# Designing a minibinder for maltose O-acetyltransferase

Target, maltose O-acetyltransferase from Bacillaceae: MVKVYKMLLTTVGGALPKSYHPFGKILGRNFRNWCAKHIAKEVGKGINVEKGASIQPGVILKDGANVGVNCLIGPNTIIGRNVIMAPECQIYTRNKKFNKTEKRIIGYEKTKPVIIGDNCWIGARVLIMPGVKIGEGCIIAAGAVVSKSTEPYTVVAGNPAKEVKKLLDL

Starting binder: DDEEEMEELLRRYSPREIIFIFVLFASYEEDDEISLDDVVEVAAEYLGMEDEEEIKELFEFFKKEFERNDDDFISLIFEAIQ

Backbone model:
Amino acid sequence: MVKVYKMLLTTVGGALPKSYHPFGKILGRNFRNWCAKHIAKEVGKGINVEKGASIQPGVILKDGANVGVNCLIGPNTIIGRNVIMAPECQIYTRNKKFNKTEKRIIGYEKTKPVIIGDNCWIGARVLIMPGVKIGEGCIIAAGAVVSKSTEPYTVVAGNPAKEVKKLLDL
Amino acid sequence: DDEEEMEELLRRYSPREIIFIFVLFASYEEDDEISLDDVVEVAAEYLGMEDEEEIKELFEFFKKEFERNDDDFISLIFEAIQ
């Protein structure tokens, strides 16, 4: 059944209007959210899974999470409360495994969940690598490649992403 | 029995119409704030389907199929996508 809901989300959900268009809630947002509830491990209230977004099994979308246009959310990712994800973000939770005997890529390493803390703003086209934990209240600048976990209330930018600013004096 | 009901639906409605009403069903089940009047408004606008009772009957059919977890209904959805 999960496989069917993933297909429905990407095909039918992808053809339906964006959430802000006329009838976009009843025809687009609600249908995509309905699909997401059958794919994800847990879905909170007031979430938005936007046009073209892809959700994998084991994902948790906490209350108010907003997954932007064409975002790709890898398995077992936790997206915190009121997280805003801009378009085209990609979250990876698995690496392919190099088989030394066969001298080629075969299979996957164990899943390394990504956790995005509450109230983060994730900029457009951000890439988040397996196992990264984004602290609460972070701003991840557009185009950043986040390969290391971040402290709370921090702005990070670049590839690889590095701290640019602290938002609070802790 | 479910296959026969599916065939009857496909005689009355195109696959696109069935998918569209299914989208409305999922939206109605998802959002407590969506009324049947809202559904009829959208169905009338896009399909010319103004009969609330017709929509109720379709919704009851979809609800029954999902309670039974019926592979035939899921196959209809896949066929209509193509």

Every structure here, and every gain, loss or tie, is computed rather than measured.

## Variant 1

Q: How does F22M+V23G+E30D+F78L affect the starting binder?

A: It brings a large predicted loss, so the start remains the running best. Binder Phe22, Val23 and Phe78 had nonpolar contacts, and Glu30 paired with target Lys37. The variant cannot be placed reliably, and no single change can be blamed.

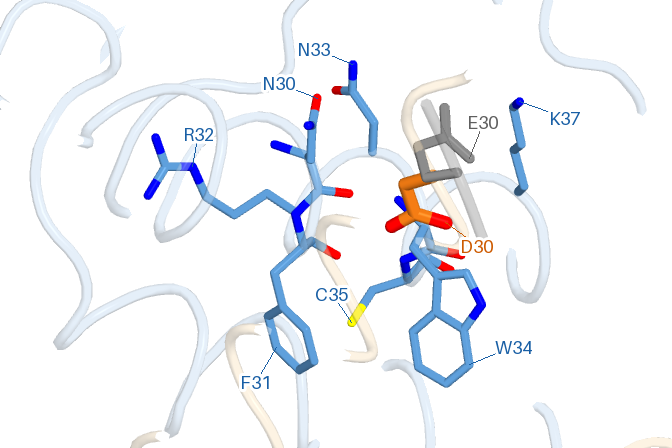
E30D overlaid on the earlier pose, with the old side chain gray, the new orange, and target residues including Trp34 and Lys37 blue. Here and below, any dashes link polar atoms that lie close in one sampled model; only those that persist from model to model count as bonds in the text.

## Variant 2

Q: What does E17Q+F22M do?

A: A predicted gain makes it the running best. Binder Met22 keeps target Phe31 but gives up Trp34, while binder Asn69 reaches target Met1. Binder position 17 has no stable contact either way. These contacts leave the gain unexplained.

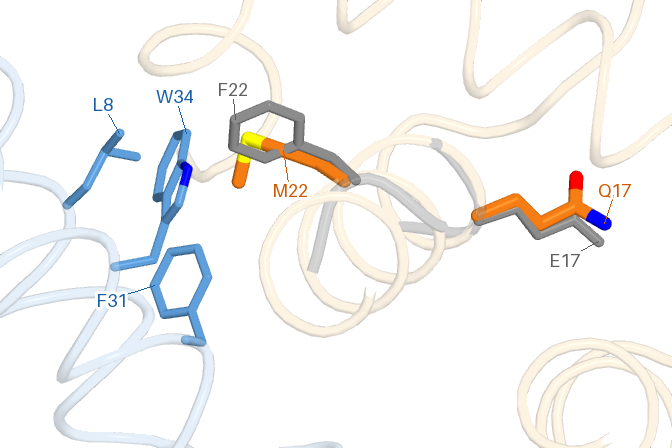
F22M and E17Q, with target Leu8, Phe31 and Trp34.

## Variant 3

Q: What follows from A26V?

A: The result is a predicted gain, carried forward. Like alanine, binder Val26 in helix 2 meets target Phe31 and Trp34, perhaps filling the space beside their rings better. Binder Asp71 and Ile74 pick up target Tyr5, although binder Glu30 loses some packing.

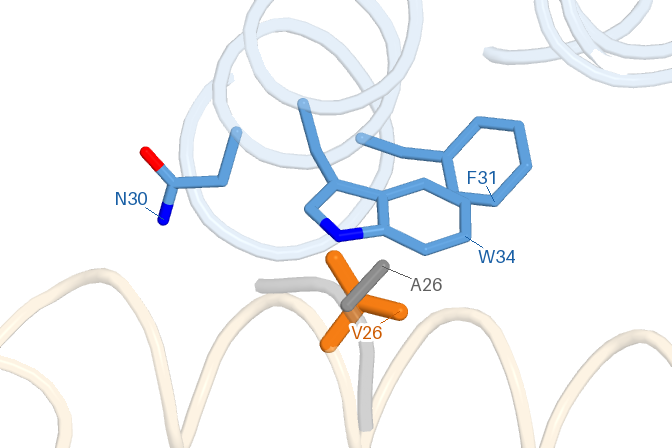
A26V, with target Asn30, Phe31 and Trp34.

## Variant 4

Q: How does V23E compare with the running best?

A: It is dropped after a large predicted loss. Binder Val23 lay against target Leu16, Leu27 and Phe31. No dependable arrangement emerges with glutamate, probably because burying a charge among these hydrophobic residues is costly.

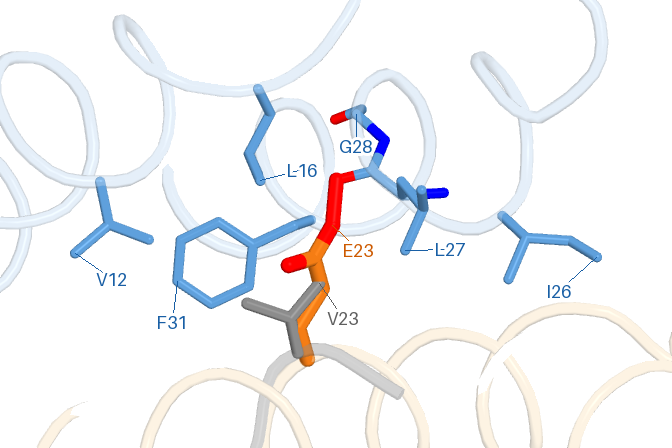
V23E, with target Leu16, Leu27 and Phe31.

## Variant 5

Q: What happens with D38F?

A: A large predicted loss rules it out. Asp38, in binder helix 3, only grazed target Ile26, yet phenylalanine leaves the binder's placement uncertain. So marginal a contact offers little explanation.

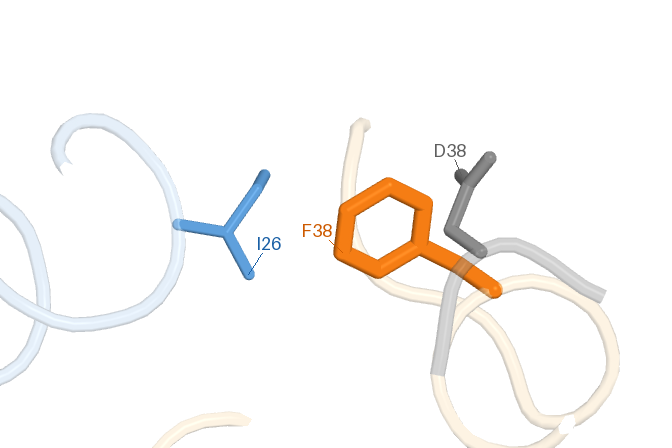
D38F, with target Ile26.

## Variant 6

Q: How does M22K+S27I fare?

A: The predicted loss is large, with no reliable complex, and neither change stays. Binder Ser27 hydrogen-bonded to target Asn30 and the Ile26 backbone, and isoleucine lacks its hydroxyl. Lysine adds charge where binder Met22 met target Phe31. Either could be responsible.

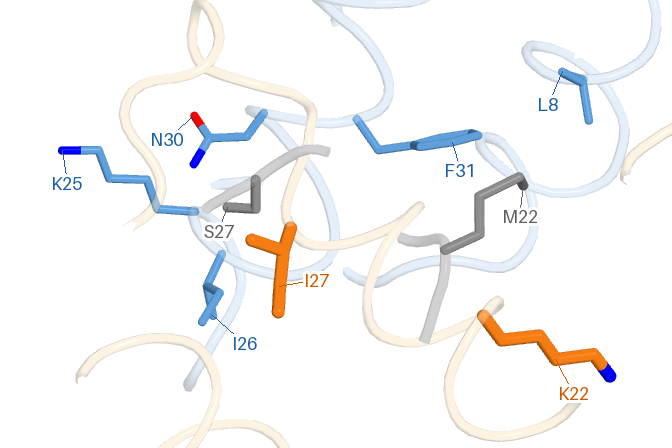
S27I and M22K overlaid on the earlier pose, with target Ile26, Asn30 and Phe31.

## Variant 7

Q: What is the effect of F78L?

A: It yields a predicted gain and joins the running best. Phe78, in binder helix 5, rested against target Met7 and Leu8, which leucine only brushes. Binder Ile74 now reaches target Leu8, suggesting that less bulk lets the helix settle better.

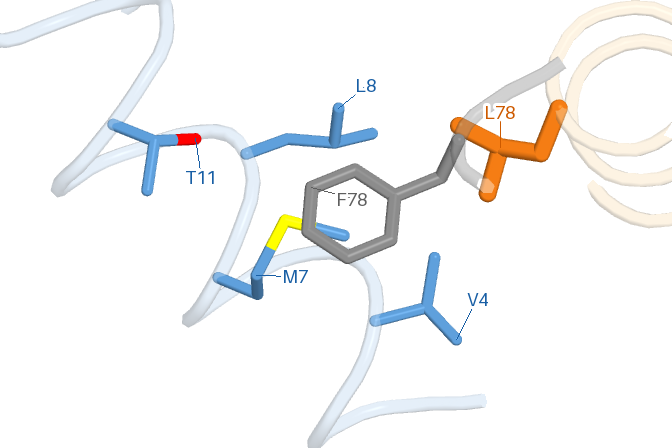
F78L, with target Val4, Met7 and Leu8.

## Variant 8

Q: Where does F20V leave the design?

A: The prediction is essentially unchanged, and binder Phe20 stays. Its contact with target Leu27 fades with valine, so this packing appears dispensable.

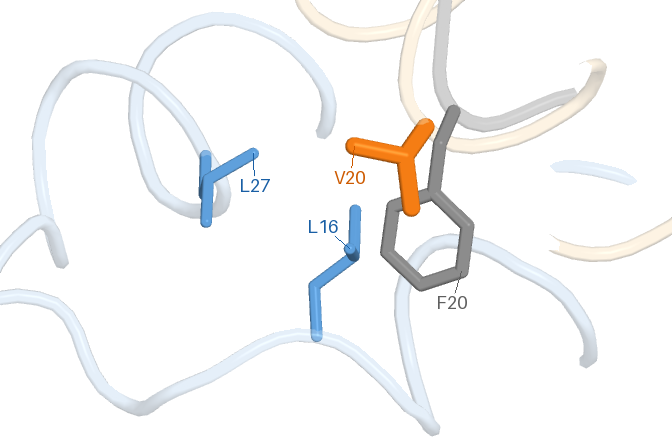
F20V, with target Leu16 and Leu27.

## Variant 9

Q: What comes of S27E?

A: A large predicted loss follows, and binder Ser27 is retained. The model finds no convincing fit. Glutamate can accept hydrogen bonds, but is probably too long for serine's place beside target Asn30 and cannot donate to the target's Ile26 backbone.

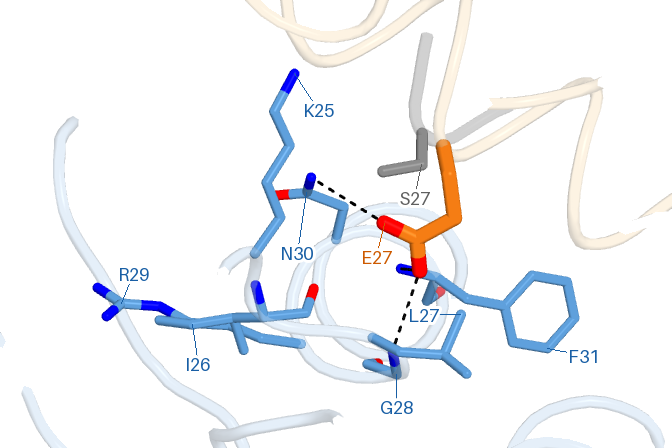
S27E, with target Lys25, Ile26 and Asn30.

## Variant 10

Q: How does the design respond to V42F+S75E?

A: It takes a large predicted loss, and both are discarded. Binder Val42 touched target Phe23, Ile26 and Leu27; phenylalanine keeps only Phe23. The binder shifts, pulling its Leu24 off target Ile26 and Leu27. Crowding is plausible, but S75E, which removes a faint contact with target Met1, may contribute.

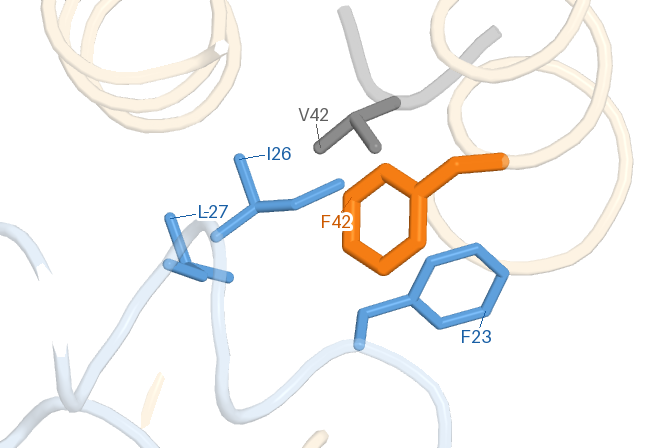
V42F, with target Phe23, Ile26 and Leu27.

## Variant 11

Q: What does I74L do?

A: It produces a predicted tie and is not adopted. Binder Leu74 keeps isoleucine's contacts with target Tyr5, Leu8 and Trp34 and adds Val4. Extra contact need not improve a design.

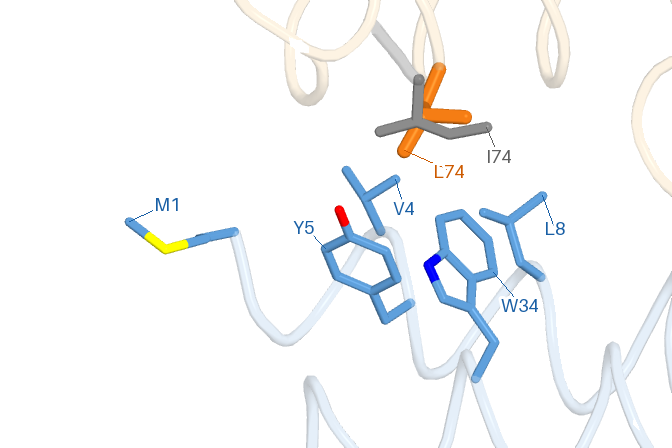
I74L, with target Val4, Tyr5, Leu8 and Trp34.

## Variant 12

Q: What results from I19F+D31N+E41K+V42L?

A: The set is rejected with a large predicted loss and no trustworthy placement. D31N removes the charge that paired with target Lys25. The others alter packing against target Val12 (I19F), Phe23 (E41K), and Phe23, Ile26 and Leu27 (V42L). Their effects cannot be separated.

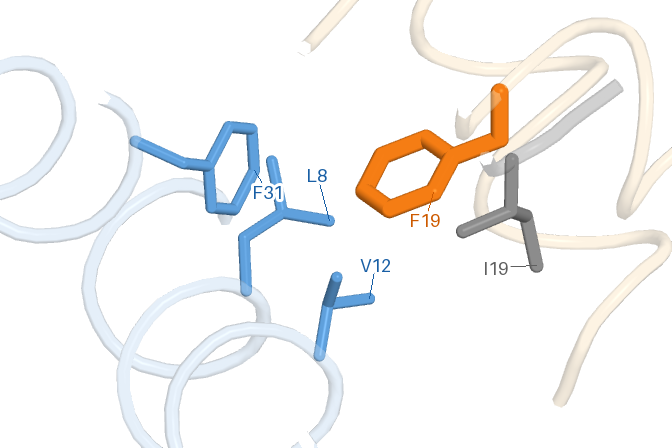
I19F overlaid on the earlier pose, with target Leu8, Val12 and Phe31.

## Variant 13

Q: How does L24F+E30H+D38A+V42A perform?

A: With a large predicted loss and unresolved geometry, it leaves the running best in place. Binder Leu24 and Val42 both met target Ile26 and Leu27, with binder Asp38 at the edge. Resizing them may spoil that fit, while histidine probably forfeits the salt bridge to target Lys37.

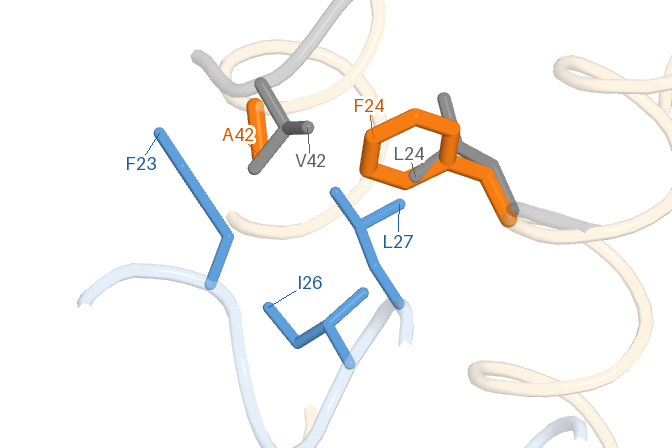
V42A and L24F, with target Phe23, Ile26 and Leu27.

## Variant 14

Q: What happens with V23G+E30D+D70E+I74L?

A: A large predicted gain makes this the running best. Binder Gly23 retains little of valine's packing, while binder Ile19 gains target Ala15 and Leu16, perhaps through a closer approach. Binder Asp30 preserves the salt bridge to target Lys37. D70E trades hydrogen bonds with target Trp34 and His38 for bonding to Tyr5, and I74L adds target Val4.

No change earns sole credit, and I74L alone was neutral. All the changes of variant 1 are now present, so their effect apparently depends on the surrounding sequence.

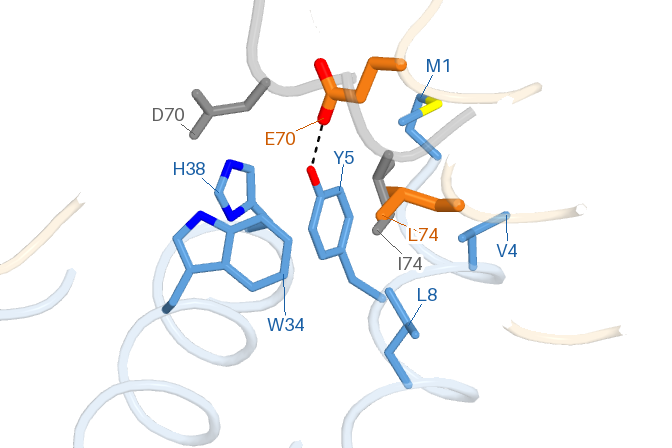
I74L and D70E, with target Val4, Tyr5, Trp34 and His38.

## Variant 15

Q: What is the outcome of M22I?

A: It is a predicted loss, so binder Met22 stays. Isoleucine keeps target Phe31 and adds Val12, but binder Asp31 loses its packing against target Asn30. A branched side chain may fit less comfortably than flexible methionine.

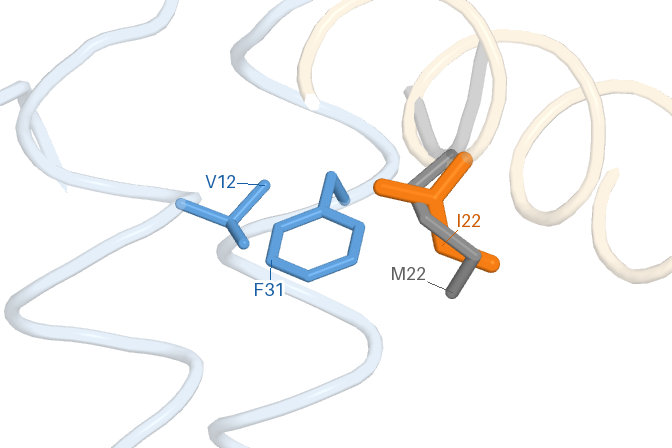
M22I, with target Val12 and Phe31.

## Variant 16

Q: How does G23S+E33N+Y46L+D71G compare?

A: It shows a large predicted loss, lacks a credible docking and is set aside. G23S adds a polar group beside target Leu16 and Phe31, and E33N removes the charge facing target Lys25. Y46L shrinks a side chain that met target Phe23 and Leu27, while D71G strips a residue that touched target Met1. Any could matter.

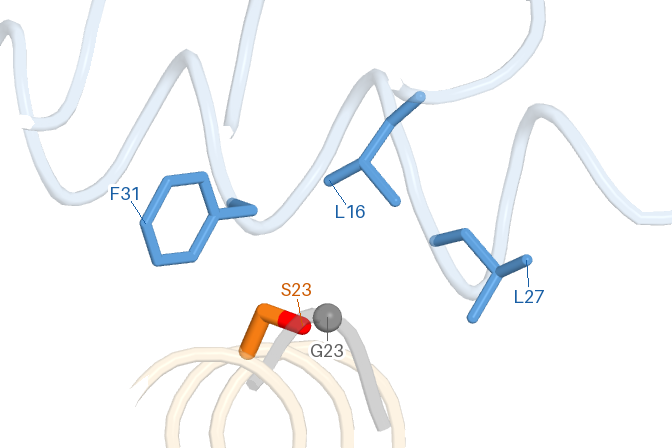
G23S, with target Leu16, Leu27 and Phe31.

## What the target wants

Variant 14 is the overall best, a large predicted gain over the start, carrying E17Q+F22M+V23G+A26V+E30D+D70E+I74L+F78L.

Final binder: DDEEEMEELLRRYSPRQIIFIMGLFVSYEDDDEISLDDVVEVAAEYLGMEDEEEIKELFEFFKKEFERNEDDFLSLILEAIQ

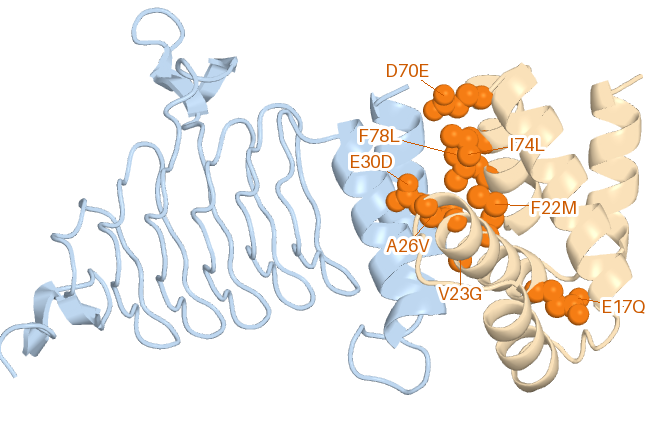
The final complex, with the target pale blue, the binder pale orange and side chains that differ from the start as orange spheres.

The predictions favor moderately sized nonpolar side chains: binder Met22 and Val26 against target Phe31, and binder Leu74 and Leu78 around target Leu8. Binder Ile19, Leu24, Val42 and Tyr46 cover the hydrophobic surface formed by target Val12, Leu16, Phe23, Ile26 and Leu27, while binder Val26, Phe66 and Leu74 meet target Trp34.

Among polar residues, they favor a small hydrogen-bonding serine at binder position 27. The best model also has acidic residues at binder position 30 for target Lys37, at 31 and 33 for target Lys25, and at 70 for target Tyr5.

They disfavor glutamate at binder positions 23 and 27, phenylalanine at 38 and isoleucine at 22. Resizing binder Val42 looks risky, though it was tested only alongside other changes, and binder Gly23 is supported only in the combination that the final design carries.